User: The target is a DUF192 domain-containing protein from Alphaproteobacteria.

Target sequence: MALLIALMLPLEARALAVRQLEIETKTGPRHFTVEIADTDATRAYGLMQRTELPADRGMLFDFIEPQPVAFWMKDTLIPLDMLFIDKRGLILRIHKQAVPESETPIPSGFPVRAVLEIGGGQSDRQGIAVGDRVRDPIFPAP

Starting minibinder: DDDKELFLILMEEIFRFEEKRHHHHHHHGNEDDDEELERLKELLRELMKRHAGGARVMIFLDDDDQ

Structure prediction before any mutation:
Amino acid sequence: MALLIALMLPLEARALAVRQLEIETKTGPRHFTVEIADTDATRAYGLMQRTELPADRGMLFDFIEPQPVAFWMKDTLIPLDMLFIDKRGLILRIHKQAVPESETPIPSGFPVRAVLEIGGGQSDRQGIAVGDRVRDPIFPAP
Amino acid sequence: DDDKELFLILMEEIFRFEEKRHHHHHHHGNEDDDEELERLKELLRELMKRHAGGARVMIFLDDDDQ
Repeated sequence: MALLIALMLPLEARALAVRQLEIETKTGPRHFTVEIADTDATRAYGLMQRTELPADRGMLFDFIEPQPVAFWMKDTLIPLDMLFIDKRGLILRIHKQAVPESETPIPSGFPVRAVLEIGGGQSDRQGIAVGDRVRDPIFPAP
Repeated sequence: DDDKELFLILMEEIFRFEEKRHHHHHHHGNEDDDEELERLKELLRELMKRHAGGARVMIFLDDDDQ
């Protein structure tokens, strides 16, 4: 009994918090159901090993305090779009179609409060652009 | 310390080069800007290899946190 529990603890994929967030685009709101990565461990792992990511899903990396960050696609099997978001929820930069397994750095360039990862190509398909605003409880209301 | 400062410098320089590149969208001269940008990215990659430890993301915020 205890041995089984111990084995499950290391393999336990703790369910990340999941929230709905909204992106205000020029042609209307877009809705995503996102997993929240807000600890060192969850941010470090991210979307590693995922073999798919549905069009309305993503992961919001919450850095708690605005700070410069750099990502890469190590151990990441699917292409992603990365949206770099400041403390107000404003999308300042979008890195499109990040290449699976690439170790080429993708820097924010400036302090960000969060990064939203969605499926590669989804920012184009959904009409999401730099200057659009993300609505989620981690950002202040307008 | 030195790596944190280098990280911040690379972030600013890459951003400035990407802004310049976006502003100077022409065939002539693009090779010099592209080469410098790639060199900066390679430096950042080496820094990430040293510090990320296999993680998806590298940050250098704080050593002396609240």

Model: All structures and effects described here are predicted, with no binding measurements behind them.

User: The first step is R45K. What does it do?

Model: The binder's R45, in helix 2, lies against target E103 and P105 and forms a salt bridge with E103. The prediction is essentially unchanged. Lysine touches both residues without the bridge, suggesting that this charge pair adds little. The starting design remains the baseline.

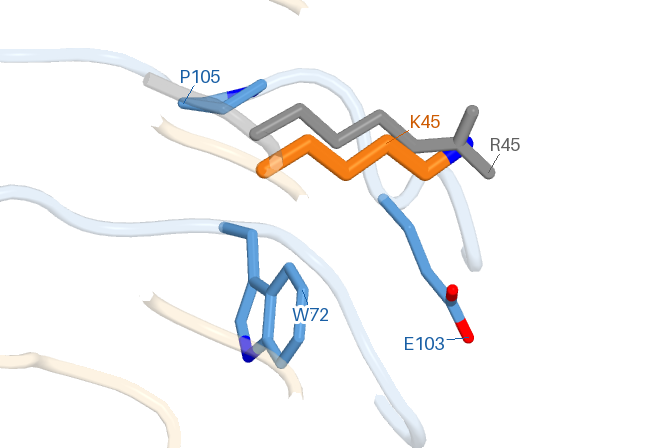
R45K, with the old side chain in gray, the new one in orange and target W72, E103 and P105 in blue. Throughout, dashed lines are the polar contacts of just the one model drawn; the text follows the consensus of the predictions, so the two can differ.

User: What about R56L?

Model: R56, in the binder loop after helix 2, pairs its backbone with target A44 and W72. It also touches target M48, hydrogen-bonds to T76 and the W72 backbone, and forms a salt bridge with E117. The modelled interface deteriorates sharply. No reliable binding arrangement emerges, probably because leucine lacks arginine's reach, charge and side-chain hydrogen bonds.

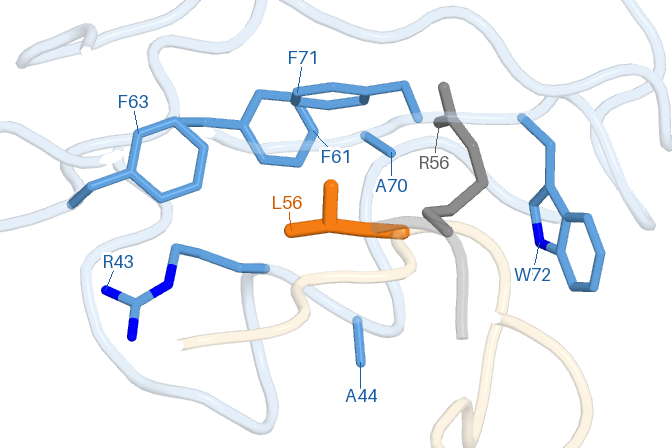
R56L with target R43, A44, F63, F71 and W72.

User: And M11A together with L44K?

Model: Binder M11, in helix 1, touches target P68, V69 and P107 through G109, while L44, in helix 2, rests on target P105 and P107. The pair comes out behind in the prediction. The binder's placement becomes uncertain. Shrinking one nonpolar side chain and charging another may weaken the packing, but their effects cannot be separated.

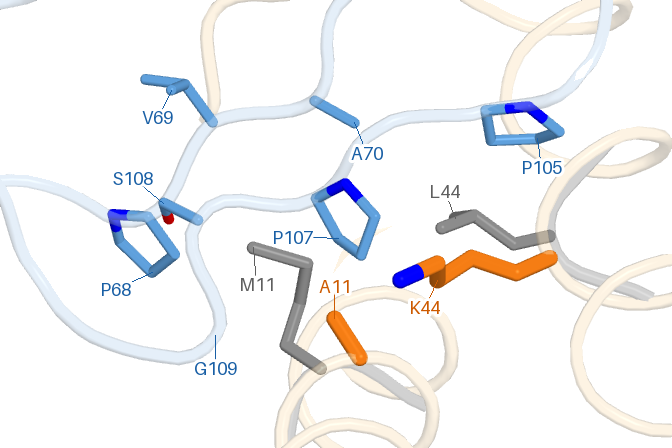
M11A and L44K overlaid on the baseline pose, near target P68, V69, P105 and P107.

User: How do L44M and M58L fare?

Model: Binder L44 meets target P105 and P107, and loop residue M58 pairs its backbone with target A70. The modelled interface improves, and both substitutions enter the baseline. The new residues keep the same partners, so the contacts explain neither the gain nor which substitution supplies it.

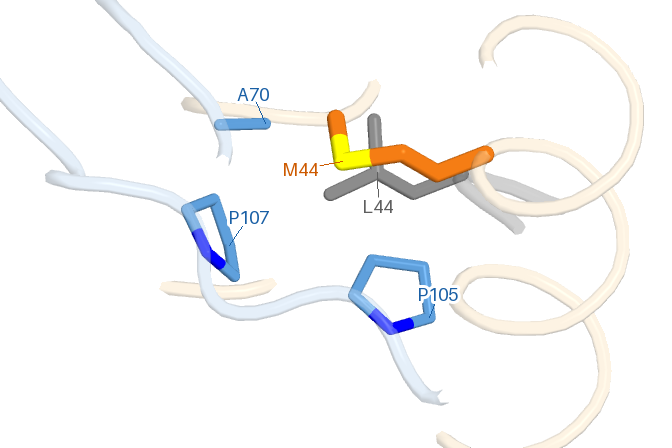
L44M beside target A70, P105 and P107.

User: What happens with R56Y?

Model: R56 ties the binder loop to target A44, M48, W72, T76 and E117. Tyrosine is computed to be highly unfavorable. The complex is no longer well defined, plausibly because a rigid, neutral ring cannot stand in for a flexible cation near E117.

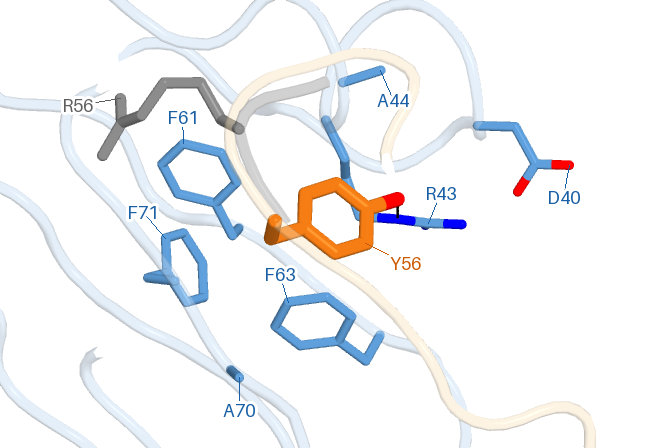
R56Y among target R43, A44, F61, F63 and F71.

User: Suppose the step combines M48V and V57G.

Model: The binder's M48, in helix 2, nestles against target A70, F71, W72 and P105, and its loop residue V57 against target R43, F63 and F71. This is expected to hurt badly. The binder has no dependable placement. Both substitutions shorten side chains beside aromatic rings, so lost packing at either site could be responsible.

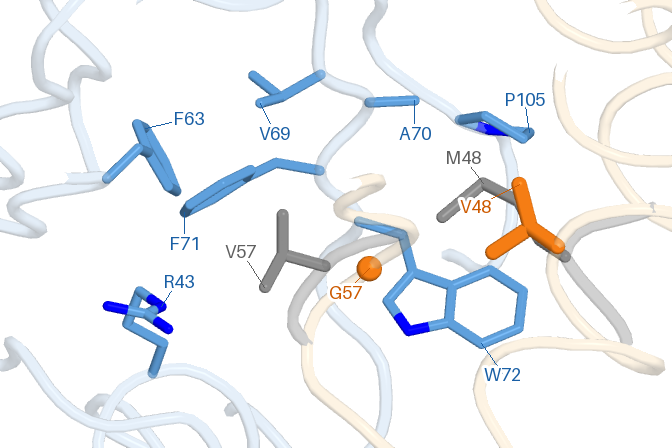
M48V and V57G with target R43, F63, F71, W72 and P105.

User: What does L58I do?

Model: Binder L58 makes a backbone hydrogen bond with target A70. Isoleucine comes out far behind in the prediction. It keeps that bond and even adds packing against A70, so the contacts do not account for the drop. Branching next to the backbone might constrain the loop awkwardly.

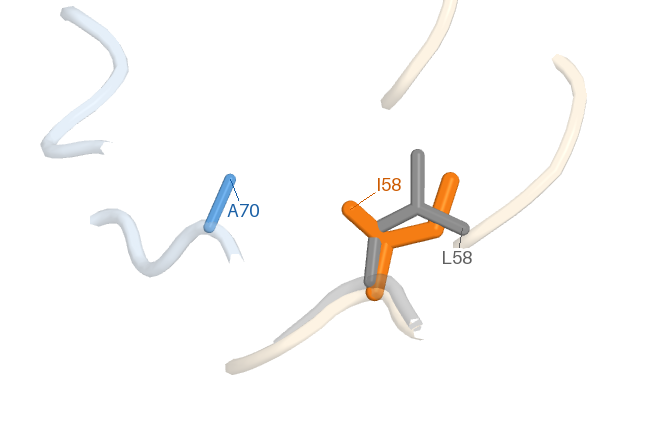
L58I next to target A70.

User: And G53P?

Model: G53, in the binder loop, only grazes target W72 and K74. The substitution is computed to be favorable and joins the baseline. P53 gains a backbone hydrogen bond to K74. Proline restricts backbone rotation, which may hold the loop in a shape suited to that bond.

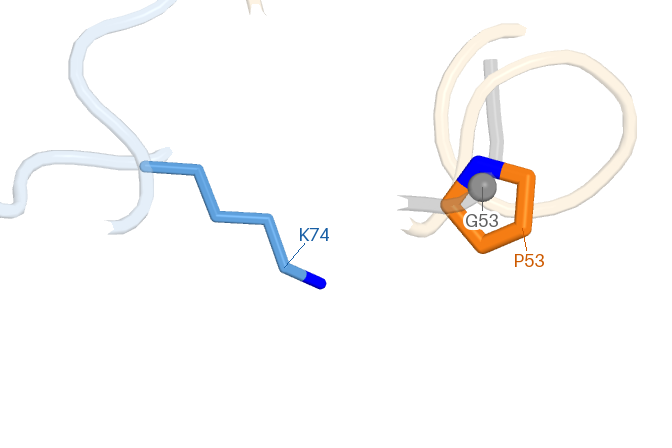
G53P beside target K74.

User: How does L58R compare?

Model: The binder's L58 meets target A70 backbone to backbone. With arginine, the modelled interface deteriorates severely, leaving no trustworthy contacts to interpret. Taken with L58I, this suggests that the side chain matters here even though the bond comes from the backbone.

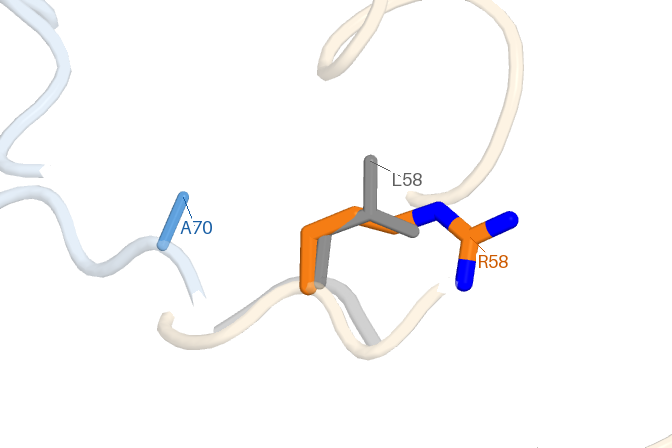
L58R near target A70.

User: What about F15W with P53A?

Model: Binder F15, in helix 1, leans on target G109 and F110, and P53 bonds to target K74. Together the substitutions are expected to hurt. W15 keeps the same partners, whereas A53 has no consistent contact. Losing the K74 bond is a plausible cause, though the larger ring may contribute.

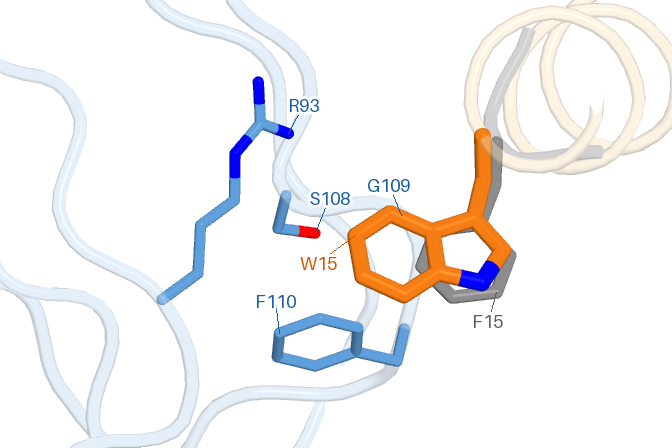
F15W with target R93, G109 and F110.

User: What if M48V is paired with K49E?

Model: Binder M48 covers target A70, F71, W72 and P105, and its helix neighbor K49 also touches W72. The prediction puts this pair far behind. Where the binder sits is unclear. Valine may be too short for the patch, and glutamate may be repelled by the nearby target E103, but this step isolates neither.

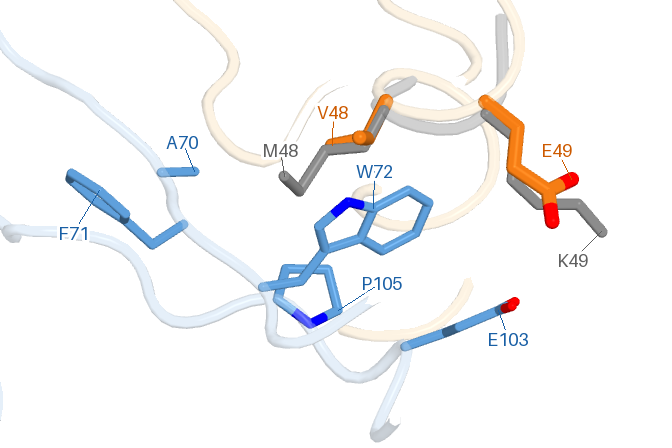
M48V and K49E near target F71, W72, E103 and P105.

User: And M48T with R56Q?

Model: Binder M48 sits on the patch around target F71 and W72, while R56 bonds to target A44, W72, T76 and E117. The combination is computed to be strongly unfavorable, with no convincing bound arrangement. Glutamine cannot form a salt bridge, and threonine is shorter and more polar than methionine, so either could be the cause.

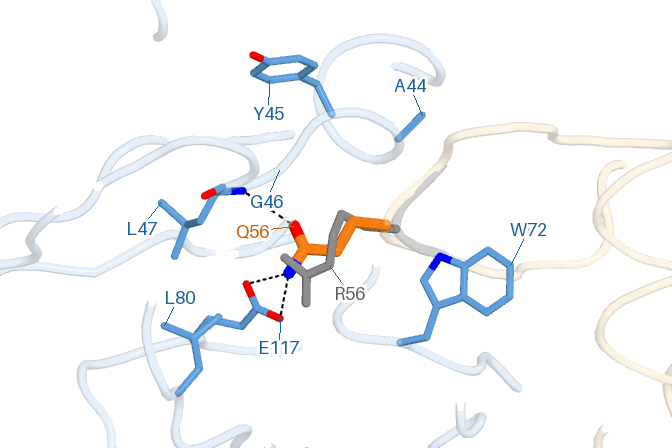
R56Q among target A44, L47, W72 and E117.

User: What does R45K do on the present baseline?

Model: Binder R45 pairs with target E103 and touches P105. The two designs come out about level in the prediction, so R45 stays. This time lysine keeps the salt bridge and touches both residues. Similar outcomes with and without the bridge suggest that it is secondary.

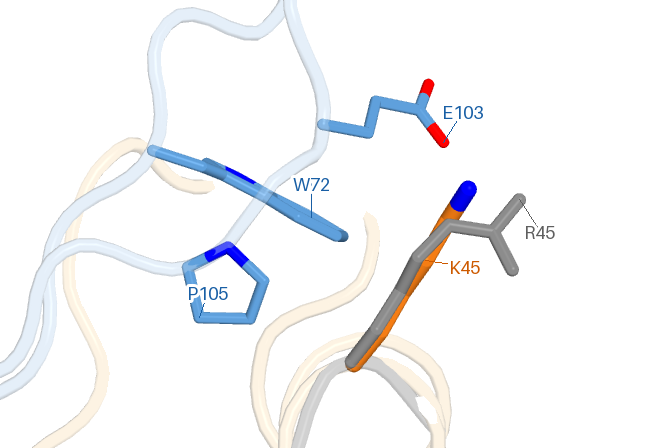
R45K beside target W72, E103 and P105.

User: How about I14A?

Model: I14, in the binder's helix 1, rests on target P107. The computed effect is neutral, and I14 is retained. Alanine still reaches P107. Binder M44 gains contact with target A70, while binder L8 and E18 lose theirs with target P68 and R93, respectively. Bulk at position 14 appears dispensable.

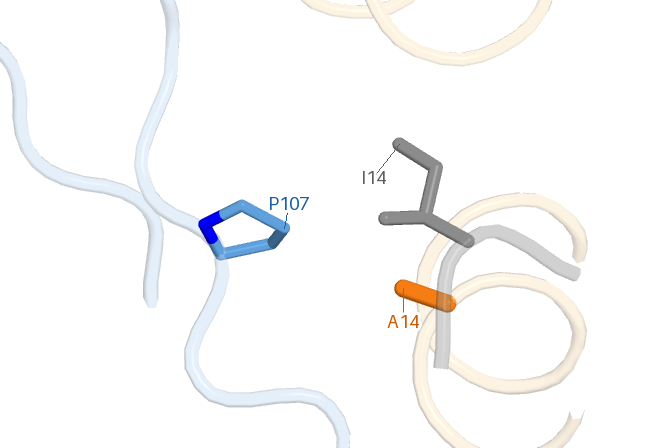
I14A next to target P107.

User: What comes of M11N plus F15Y?

Model: Binder M11 lies across target P68, V69 and P107 through G109, and F15 touches target G109 and F110. This step comes out ahead in the prediction and becomes the baseline. N11 hydrogen-bonds to the backbones of V69 and G109 while still touching P107. Y15 keeps the old contacts and adds target R93, and binder M44 picks up target A70. An amide linking two target loops may more than repay the lost packing, although tyrosine could equally supply the gain.

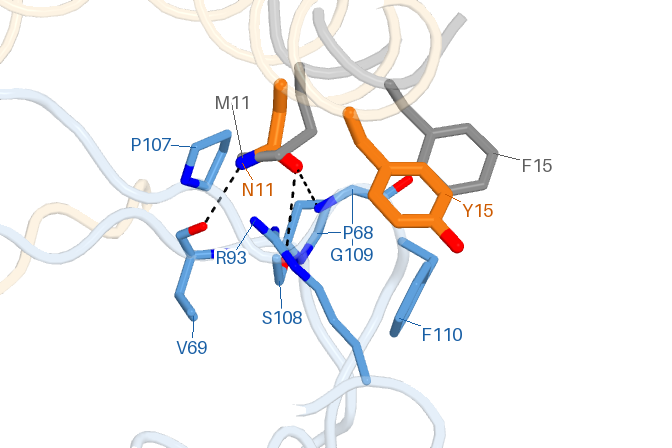
M11N and F15Y with target V69, R93, P107, G109 and F110.

User: And F7W with M48F?

Model: Binder F7, in helix 1, covers target P68, V69 and A70, and binder M48 meets A70, F71, W72 and P105. Here the modelled interface deteriorates. F48 keeps its partners, but W7 loses A70. Binder K49 leaves target W72, R45 trades its salt bridge for a bond to the backbone of target E103, and M44 gains target P107. Two bulkier side chains may shift how the helices sit.

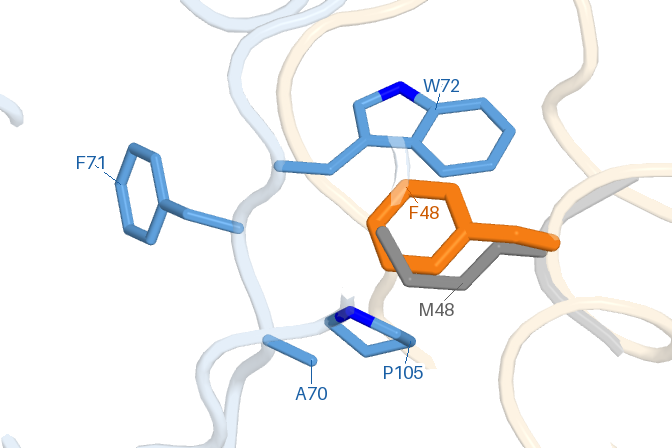
M48F against target A70, F71, W72 and P105.

User: What is the effect of R56T?

Model: Binder R56 engages target A44, M48, W72, T76 and E117. Threonine is expected to hurt greatly. As with the other replacements here, the binder cannot be placed with confidence, which points to a need for arginine's length and charged, hydrogen-bonding tip.

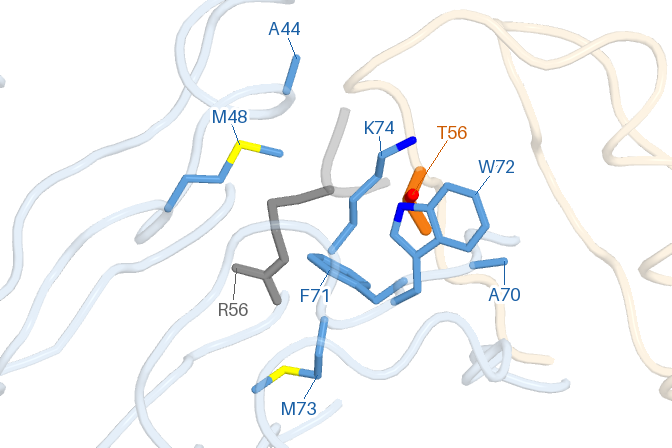
R56T overlaid on the baseline pose, near target A44, M48, W72 and K74.

User: How does M48F do alongside G54D?

Model: Binder M48 contacts target A70, F71, W72 and P105, while loop residue G54 just brushes the target's A44 and M48. The modelled interface holds roughly steady, and the baseline stands. F48 keeps the same partners, and D54 forms a salt bridge with target K74. Both substitutions may be neutral, or one may offset the other.

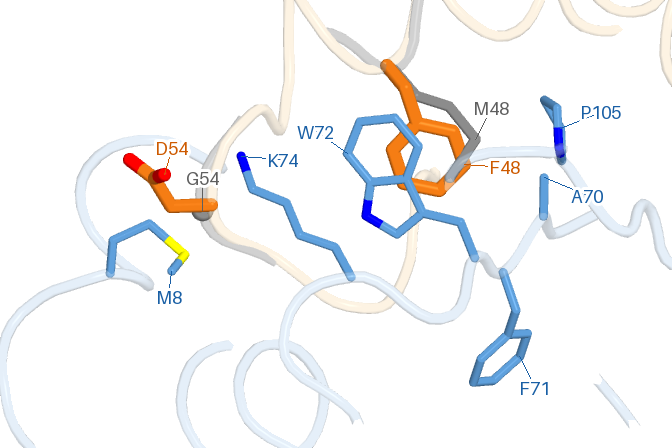
M48F and G54D with target F71, W72, K74 and P105.

User: Which design is best overall?

Model: The one carrying M11N, F15Y, L44M, G53P and M58L. It comes out far ahead of the start in the prediction, with a confidently modelled interface.

Final sequence: DDDKELFLILNEEIYRFEEKRHHHHHHHGNEDDDEELERLKELMRELMKRHAPGARVLIFLDDDDQ

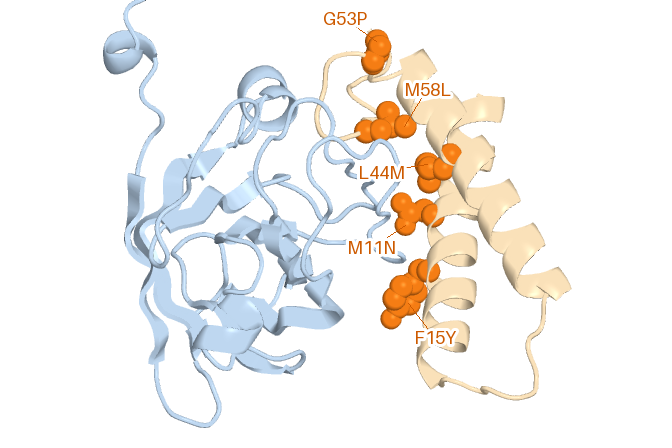
The final complex, with the target in pale blue, the binder in pale orange and side chains that differ from the start as orange spheres.

User: What does this target want from a binder?

Model: The predictions favor a binder loop that pairs its backbone with target A44, A70 and W72. The clearest preference is arginine at binder position 56, reaching target T76 and E117. Around it, they favor proline at 53 and leucine at 58, where methionine also serves. Valine at 57, against target F63 and F71, seems worth keeping.

On the helices, the evidence comes mostly from paired substitutions. The favored design has methionines at 44 and 48 over the nonpolar surface around target A70 and P105, and phenylalanine at 7 on target P68 through A70. Its asparagine at 11 bonds to the target backbone, and its tyrosine at 15 lies against target R93 and F110. Position 14 tolerates alanine, and 45 tolerates lysine.

The predictions argue against replacing binder R56 or putting isoleucine or arginine at 58. Less certainly, since each appears only with another substitution, they disfavor valine or threonine at 48, glycine at 57, lysine at 44 and glutamate at 49.